The binder covered a largely helical surface of a four helix bundle protein from a Myxococcales bacterium. This surface included the target's N-terminal segment and combined nonpolar side chains with positively charged arginine and lysine.

Target sequence: MSLRIQTTALEVISLLRPLMPRLRRFDSSLANQIARSASSVALNIGEGEHSSGGTRRQRYLSAAGSANETCSALKVALAWGYLQRQDCEVLFQRLDHILAVLWKLTRTA

Starting sequence of the 81-residue minibinder: MTEEERNQSMAADMLFHLLLEARDEVKASGKKLSEEEAREVGKKAYKKDAKQAKEENGLPSDFEFDDVTEETAIEIFLELV

Here is the predicted structure of the unmutated complex.
């Protein structure tokens, strides 16, 4: 059993996969960054589920950081014209949902 | 994803998280639980945490989660045995 956002993070990777050949052709460094940050979201969520206390919280904060990085890198791709808005709309919706859940799980009193 | 679907998904993840936190609290207490005790504690935690997750995410009290269930909570607490 795992968090639903673990599945959502894997869906983000699945949505990115068909875009990656085009991104690599234009800017391999940006493509690499997107692939790494998107993978890190899923990996940190999984590590958080298998840890506890402050360590869990830190893993979820790292996942949120990677989700933000993925969003920012996609915006950079849009600004350069490598991708179009339509390519990214579902990606942004999924990343925003992941961020909203992680915020709820990491709130400090 | 509709607003209702988003709220349900957020509530399910909150419930799962609350169950992990409750299990960790029992583990930190040093209490030793039998299998029967772990099952019973898991059921009680589910009832409490499902109510909280629904309330915090605007779901009706009779909403039933389909993936984070009472059996999920029992399995989580059996890890302490």
């Amino acid at each position: 059993m795992s968090l639903r956002i673990q599945t959502t993070a894997l869906e983000v990777i699945s949505l990115l996969r068909p875009l990656m050949p085009r991104l690599r052709r234009f800017d391999s460094s940006l493509a690499n960054q997107i692939a790494r940050s998107a993978s890190s979201v899923a990996l940190n969520i999984g590590e958080g589920e298998h840890s506890s206390g402050g360590t869990r919280r830190q893993r979820y904060l790292s996942a949120a950081g990677s989700a933000n990085e993925t969003c920012s890198a996609l915006k950079v791709a849009l600004a350069w014209g490598y991708l179009q808005r339509q390519d990214c709309e579902v990606l942004f919706q999924r990343l925003d949902h992941i961020l909203a859940v992680l915020w709820k799980l990491t709130r400090t009193a | 994803m509709t607003e209702e679907e988003r709220n349900q998904s957020m509530a399910a993840d909150m419930l799962f998280h609350l169950l992990l936190e409750a299990r960790d609290e029992v583990k930190a207490s040093g209490k030793k639980l039998s299998e029967e005790e772990a099952r019973e504690v898991g059921k009680k935690a589910y009832k409490k945490d499902a109510k909280q997750a629904k309330e915090e995410n605007g779901l009706p009290s009779d909403f039933e989660f389909d993936d984070v269930t009472e059996e999920t909570a029992i399995e989580i607490f059996l890890e302490l045995v």

All structures and binding outcomes described here were computed by a model, and none was measured experimentally. Each mutant was made from and compared with the template, the best design up to that point. Replacement positions always refer to the binder.

## Mutant 1

The replacements were E to W at position 21, in the first helix, and D to I at position 67, in a loop. E21 had formed a salt bridge with target R56, while D67 had bridged to target R4 and touched target M1. Against the template, the mutant was predicted to lose heavily on binding. It could not be placed confidently on the target, perhaps because two charge pairs had been removed together.

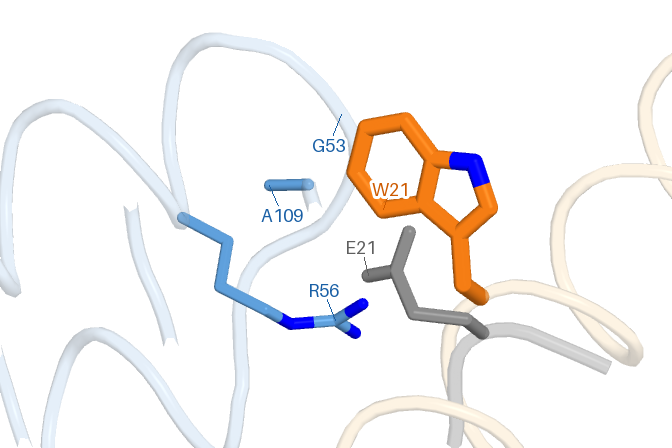
E to W at position 21 with target G53, R56 and A109; close-ups show the old side chain in gray, the new in orange and target residues in blue. Throughout, dashed lines are the polar contacts of just the one model drawn; the description keeps to bonds found in a majority of the models.

## Mutant 2

R to Y at position 23 accompanied D to Y at position 67. R23 had lain near the like charge of target R56, and D67 had paired with target R4. Predicted recognition of the target was far poorer than in the template. Y23 made no lasting contact, while Y67 lay against target M1 and R4 and hydrogen-bonded to the backbone of S2. These contacts may have been a poor substitute for the salt bridge.

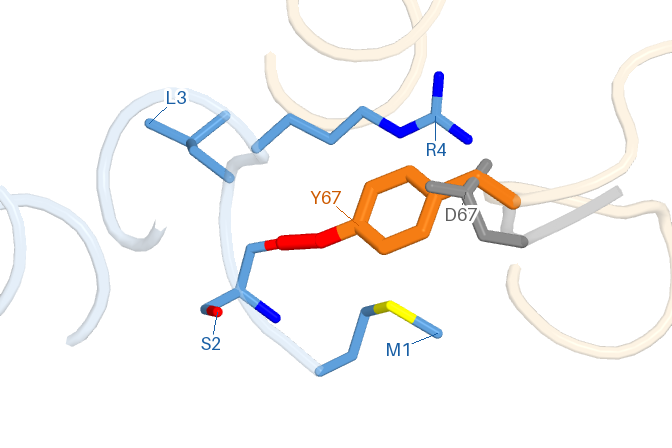
D to Y at position 67, with target M1, S2, L3 and R4.

## Mutant 3

This mutant combined F to N at position 16 with N to A at position 57. F16 had rested on target M1, S2 and L3, and N57 had hydrogen-bonded to target K104. The replacements left an about equally good binder in the prediction. N16 retained only target L3 and A57 had no stable contact, suggesting that neither original side chain was indispensable.

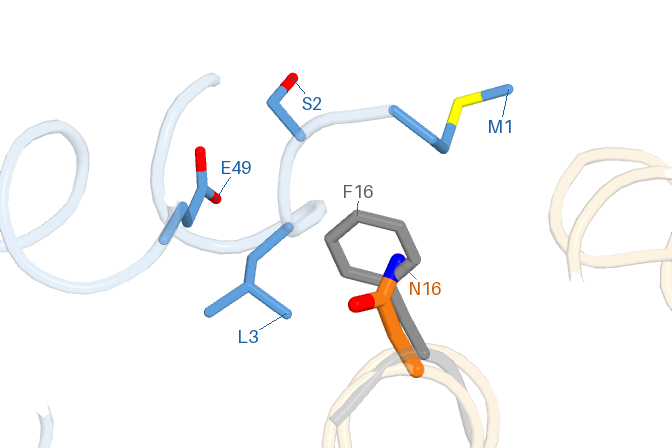
F to N at position 16, with target M1, S2, L3 and E49.

## Mutant 4

F to A at position 16 removed the ring lying on the target's N-terminus, and E to S at position 21 removed a charged partner of target R56. By the model's reckoning, the mutant was a weaker binder than the template. A16 contacted only target M1, and S21 merely grazed R56. Since losing the ring had been tolerated in mutant 3, the missing salt bridge seemed the likelier cause.

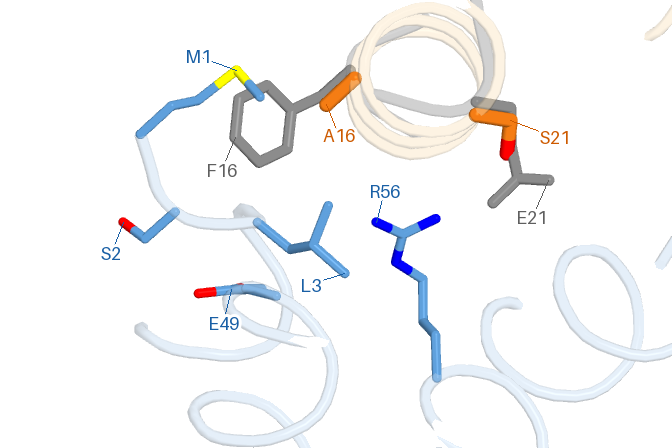
F to A at position 16 and E to S at position 21, with target M1, S2, L3 and R56.

## Mutant 5

The loop received D to F at position 67 and V to I at position 68. Both original residues had touched target M1, and D67 had also paired with target R4. The mutant was predicted to underperform the template. Both new side chains only brushed M1, so the added nonpolar bulk apparently offered little in exchange for the lost charge.

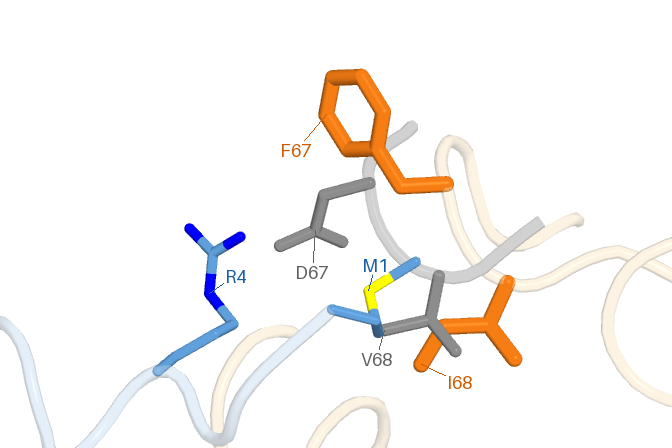
D to F at position 67 and V to I at position 68, with target M1 and R4.

## Mutant 6

D to N at position 13 was paired with E to Q at position 56. D13 had nestled against target L3, R4 and V101 and hydrogen-bonded to the backbone of R4 and I5, whereas E56 had scarcely reached target K104. Against the template, the mutant was expected to lose by a wide margin. No reliable binding arrangement emerged. A carboxylate readily accepts hydrogen bonds from backbone NH groups at the start of a helix, and neutral N13 may have filled that role poorly.

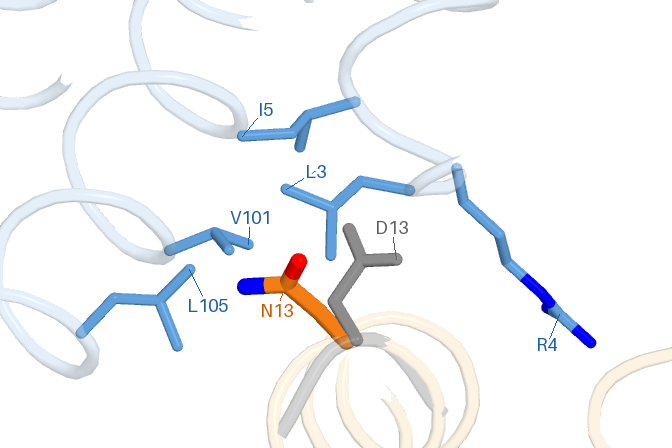
D to N at position 13, laid onto the template's pose, with target L3, R4, I5 and V101.

## Mutant 7

The replacements were A to E at position 12 and D to E at position 67. A12 had touched target R4, the salt-bridge partner of D67. Computed recognition of the target was about equal to that of the template. Both glutamates bridged to R4, suggesting that position 67 could accept either acid, although the extra bridge brought no evident gain.

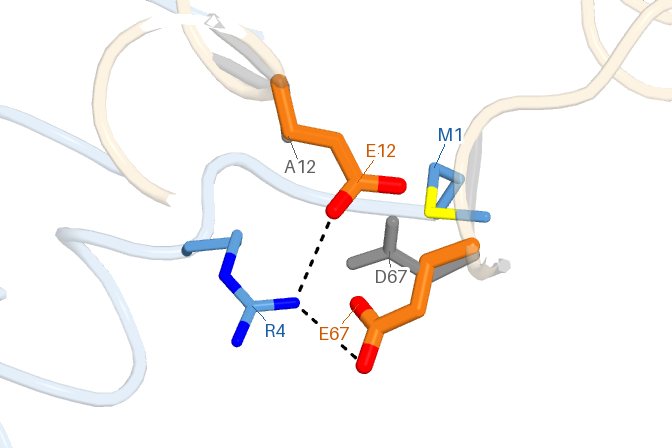
D to E at position 67 and A to E at position 12, with target M1 and R4.

## Mutant 8

L to I at position 20 came with D to N at position 67. L20 had leaned on target R56, and D67 had engaged target M1 and R4. The replacements left a weaker predicted binder. All of these contacts became marginal. As asparagine resembles aspartate in size, the result again suggested a need for charge at position 67, though poorer packing by I20 may have contributed.

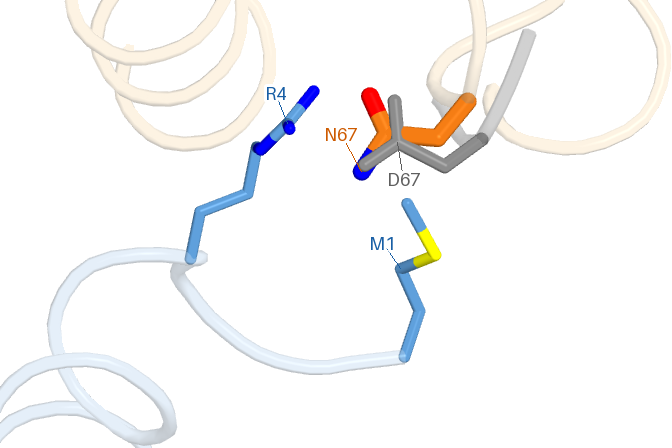
D to N at position 67, with target M1 and R4.

## Mutant 9

This mutant carried M to A at position 10 and F to Y at position 16. M10 had lain against target A100, V101 and K104, and F16 against target M1, S2 and L3. The mutant was predicted to outbind the template, and both replacements were carried forward. A10 only skimmed the target, while Y16 kept the ring's contacts and added a hydrogen bond to the backbone of target M1. That bond was a plausible source of the gain, but neither replacement was tested alone.

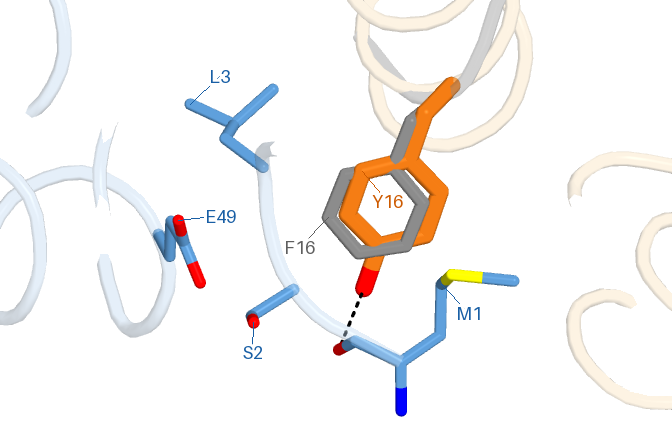
F to Y at position 16, with target M1, S2, L3 and E49.

## Mutant 10

E to D at position 56 was combined with L to K at position 78. In the new template, E56 had formed a salt bridge with target R107, and L78 had made no consistent contact. Against that template, the mutant roughly tied on predicted binding. D56 kept the bridge and K78 remained unengaged, which probably explained the similarity.

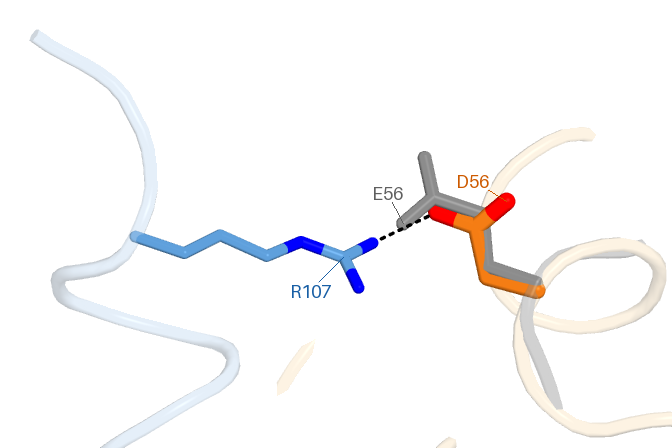
E to D at position 56, with target R107.

## Mutant 11

The second helix received A to N at position 53 and E to D at position 56. A53 had lacked a stable target contact, and E56 had paired with target R107. Modelled recognition was poorer than in the template. N53 found no partner and D56 preserved the bridge, so their contacts did not explain the decline.

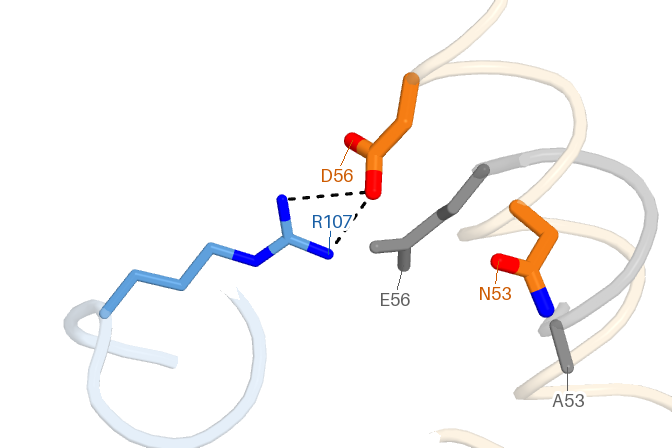
E to D at position 56 and A to N at position 53, with target R107.

## Mutant 12

Here E to D at position 56 accompanied N to D at position 57. E56 had bridged to target R107, and N57 had hydrogen-bonded to target K104. By the model's reckoning, the mutant was a stronger binder, and it became the template. D56 retained its bridge and also touched K104, while D57 formed a salt bridge with K104. Added negative charge plausibly suited this basic patch, particularly as D56 had brought no gain in mutants 10 and 11, but D57 was never tested without it.

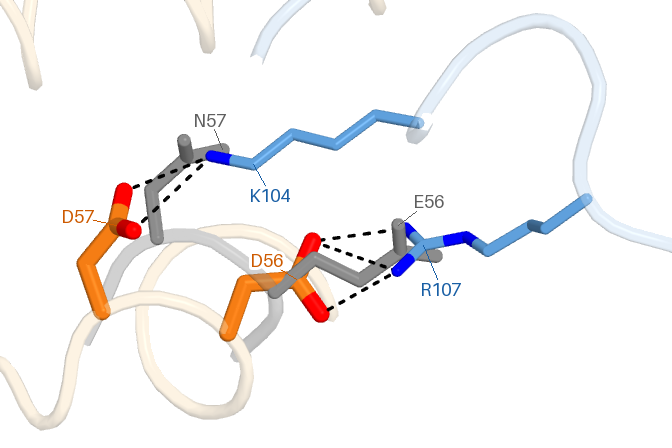
E to D at position 56 and N to D at position 57, with target K104 and R107 and the earlier binder laid onto the mutant's pose.

## Mutant 13

The replacements were Y to K at position 16 and V to F at position 68. Y16 had covered and hydrogen-bonded to the target's N-terminal segment, while V68 no longer had a steady contact. The mutant was predicted to fall far short of the template. F68 stayed unengaged. K16 touched target M1 and L3 and hydrogen-bonded to the backbone of S2, but its positive charge lay near target R4, making repulsion a likely factor.

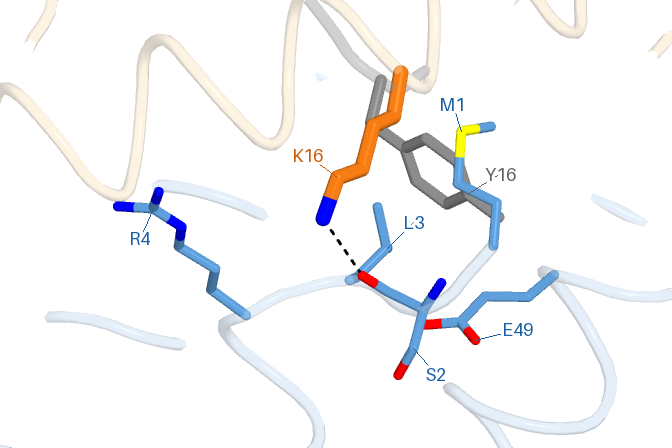
Y to K at position 16, with target M1, S2, L3 and R4.

## Mutant 14

Q to D at position 8 was paired with K to R at position 27. Q8 had only grazed target R4, and K27 had held no persistent contact. Against the template, the mutant lost heavily on computed binding. The new residues were equally peripheral, although binder Q52, D56 and D67 lost packing contacts. The cause was unclear, but aspartate's low helix propensity may have unsettled the first helix.

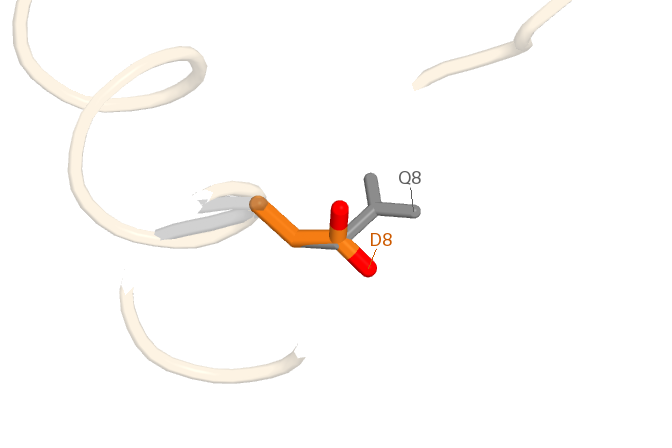
Q to D at position 8, with no target residue near enough to be drawn.

## Mutant 15

This mutant combined D to Y at position 13 with D to R at position 56. D13 had hydrogen-bonded to the backbone of target R4 and I5, and D56 had engaged target K104 and R107. Predicted recognition was far poorer than in the template. The model gave no trustworthy placement. Either the loss of the carboxylate at position 13 or a positive charge facing the basic patch could have been responsible.

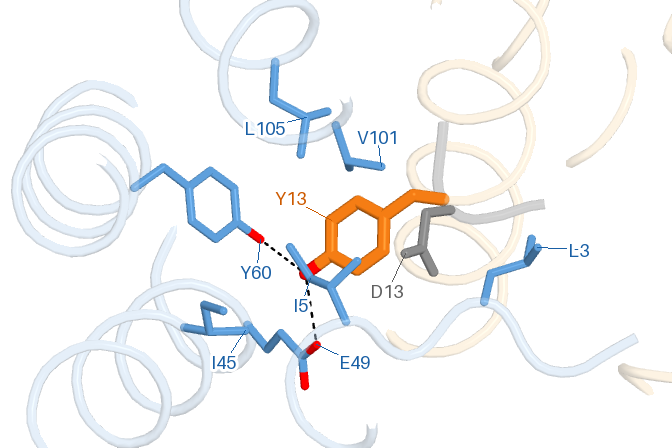
D to Y at position 13, with target residues including L3, I5, V101 and L105.

## Mutant 16

D to G at position 13 removed the side chain bonded to the target backbone, and I to P at position 76 altered a third-helix residue that had touched target M1. The replacements left a much weaker predicted binder. Its position on the target was uncertain. Besides sacrificing contacts, glycine and proline may each have destabilized a helix.

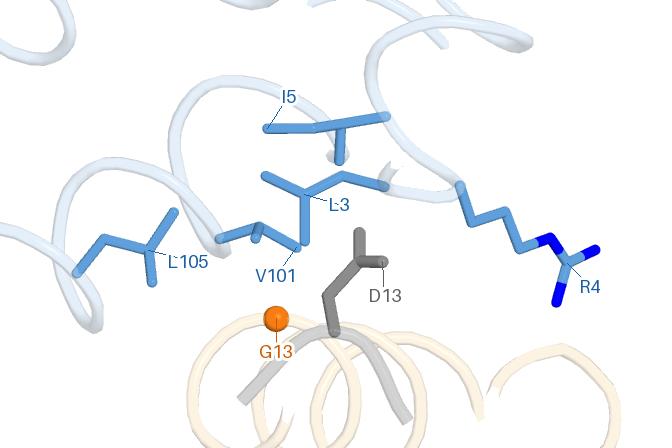
D to G at position 13, with target L3, R4, I5, V101 and L105.

## Mutant 17

D to N at position 13 came with D to E at position 56. D13 had held the backbone of target R4 and I5, and D56 had bridged to target R107. By the model's reckoning, the mutant bound far more weakly than the template. No confident complex was obtained. Because E56 had been accommodated in earlier templates, the loss of charge at position 13 was the more probable cause.

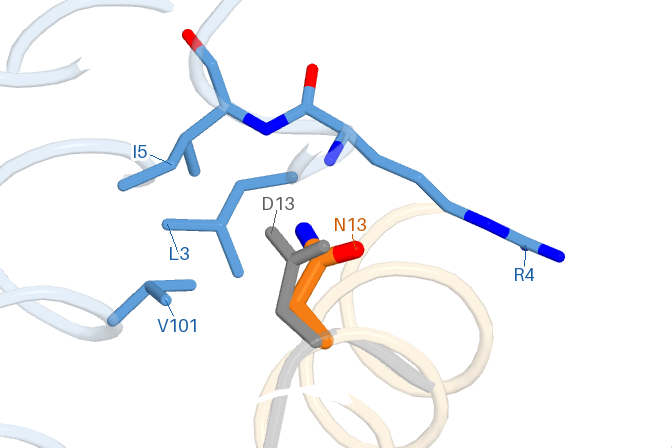
D to N at position 13, laid onto the template's pose, with target L3, R4, I5 and V101.

## The resulting design

The best design was mutant 12, which carried M to A at position 10, F to Y at position 16, E to D at position 56 and N to D at position 57. Its predicted binding was far better than that of the starting design, and its interface was modelled with confidence.

Final sequence: MTEEERNQSAAADMLYHLLLEARDEVKASGKKLSEEEAREVGKKAYKKDAKQAKEDDGLPSDFEFDDVTEETAIEIFLELV

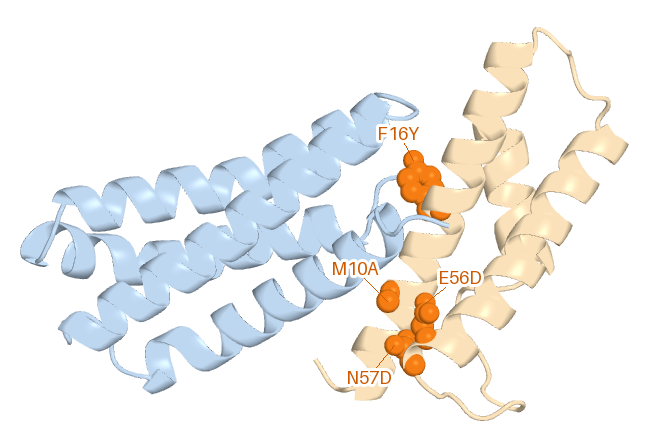
The whole final complex, with the target in pale blue, the binder in pale orange and side chains differing from the start as orange spheres.

The predictions favored a binder that met this basic surface with well-placed acids. Aspartate at position 13, hydrogen-bonded to the backbone of target R4 and I5, appeared the least replaceable. The model also favored an acid at position 67 for target R4, glutamate at position 21 for target R56, and aspartates at positions 56 and 57 for target R107 and K104. At position 16, the preferred designs had a tyrosine, introduced together with A10, that both covered and hydrogen-bonded to the target's N-terminal segment. Binder L20 and D24 also engaged target R56, and binder M14 and H17 rested on target L105, although of these only L20 was varied.

As every mutant carried two replacements, the lessons for single positions remained inferences. The predictions argued against replacing D13, even with asparagine, against exchanging the acids at positions 21 and 67 for neutral side chains, and against positive charge at positions 16 or 56. They also suggested caution with poor helix formers in helical positions that made little contact with the target.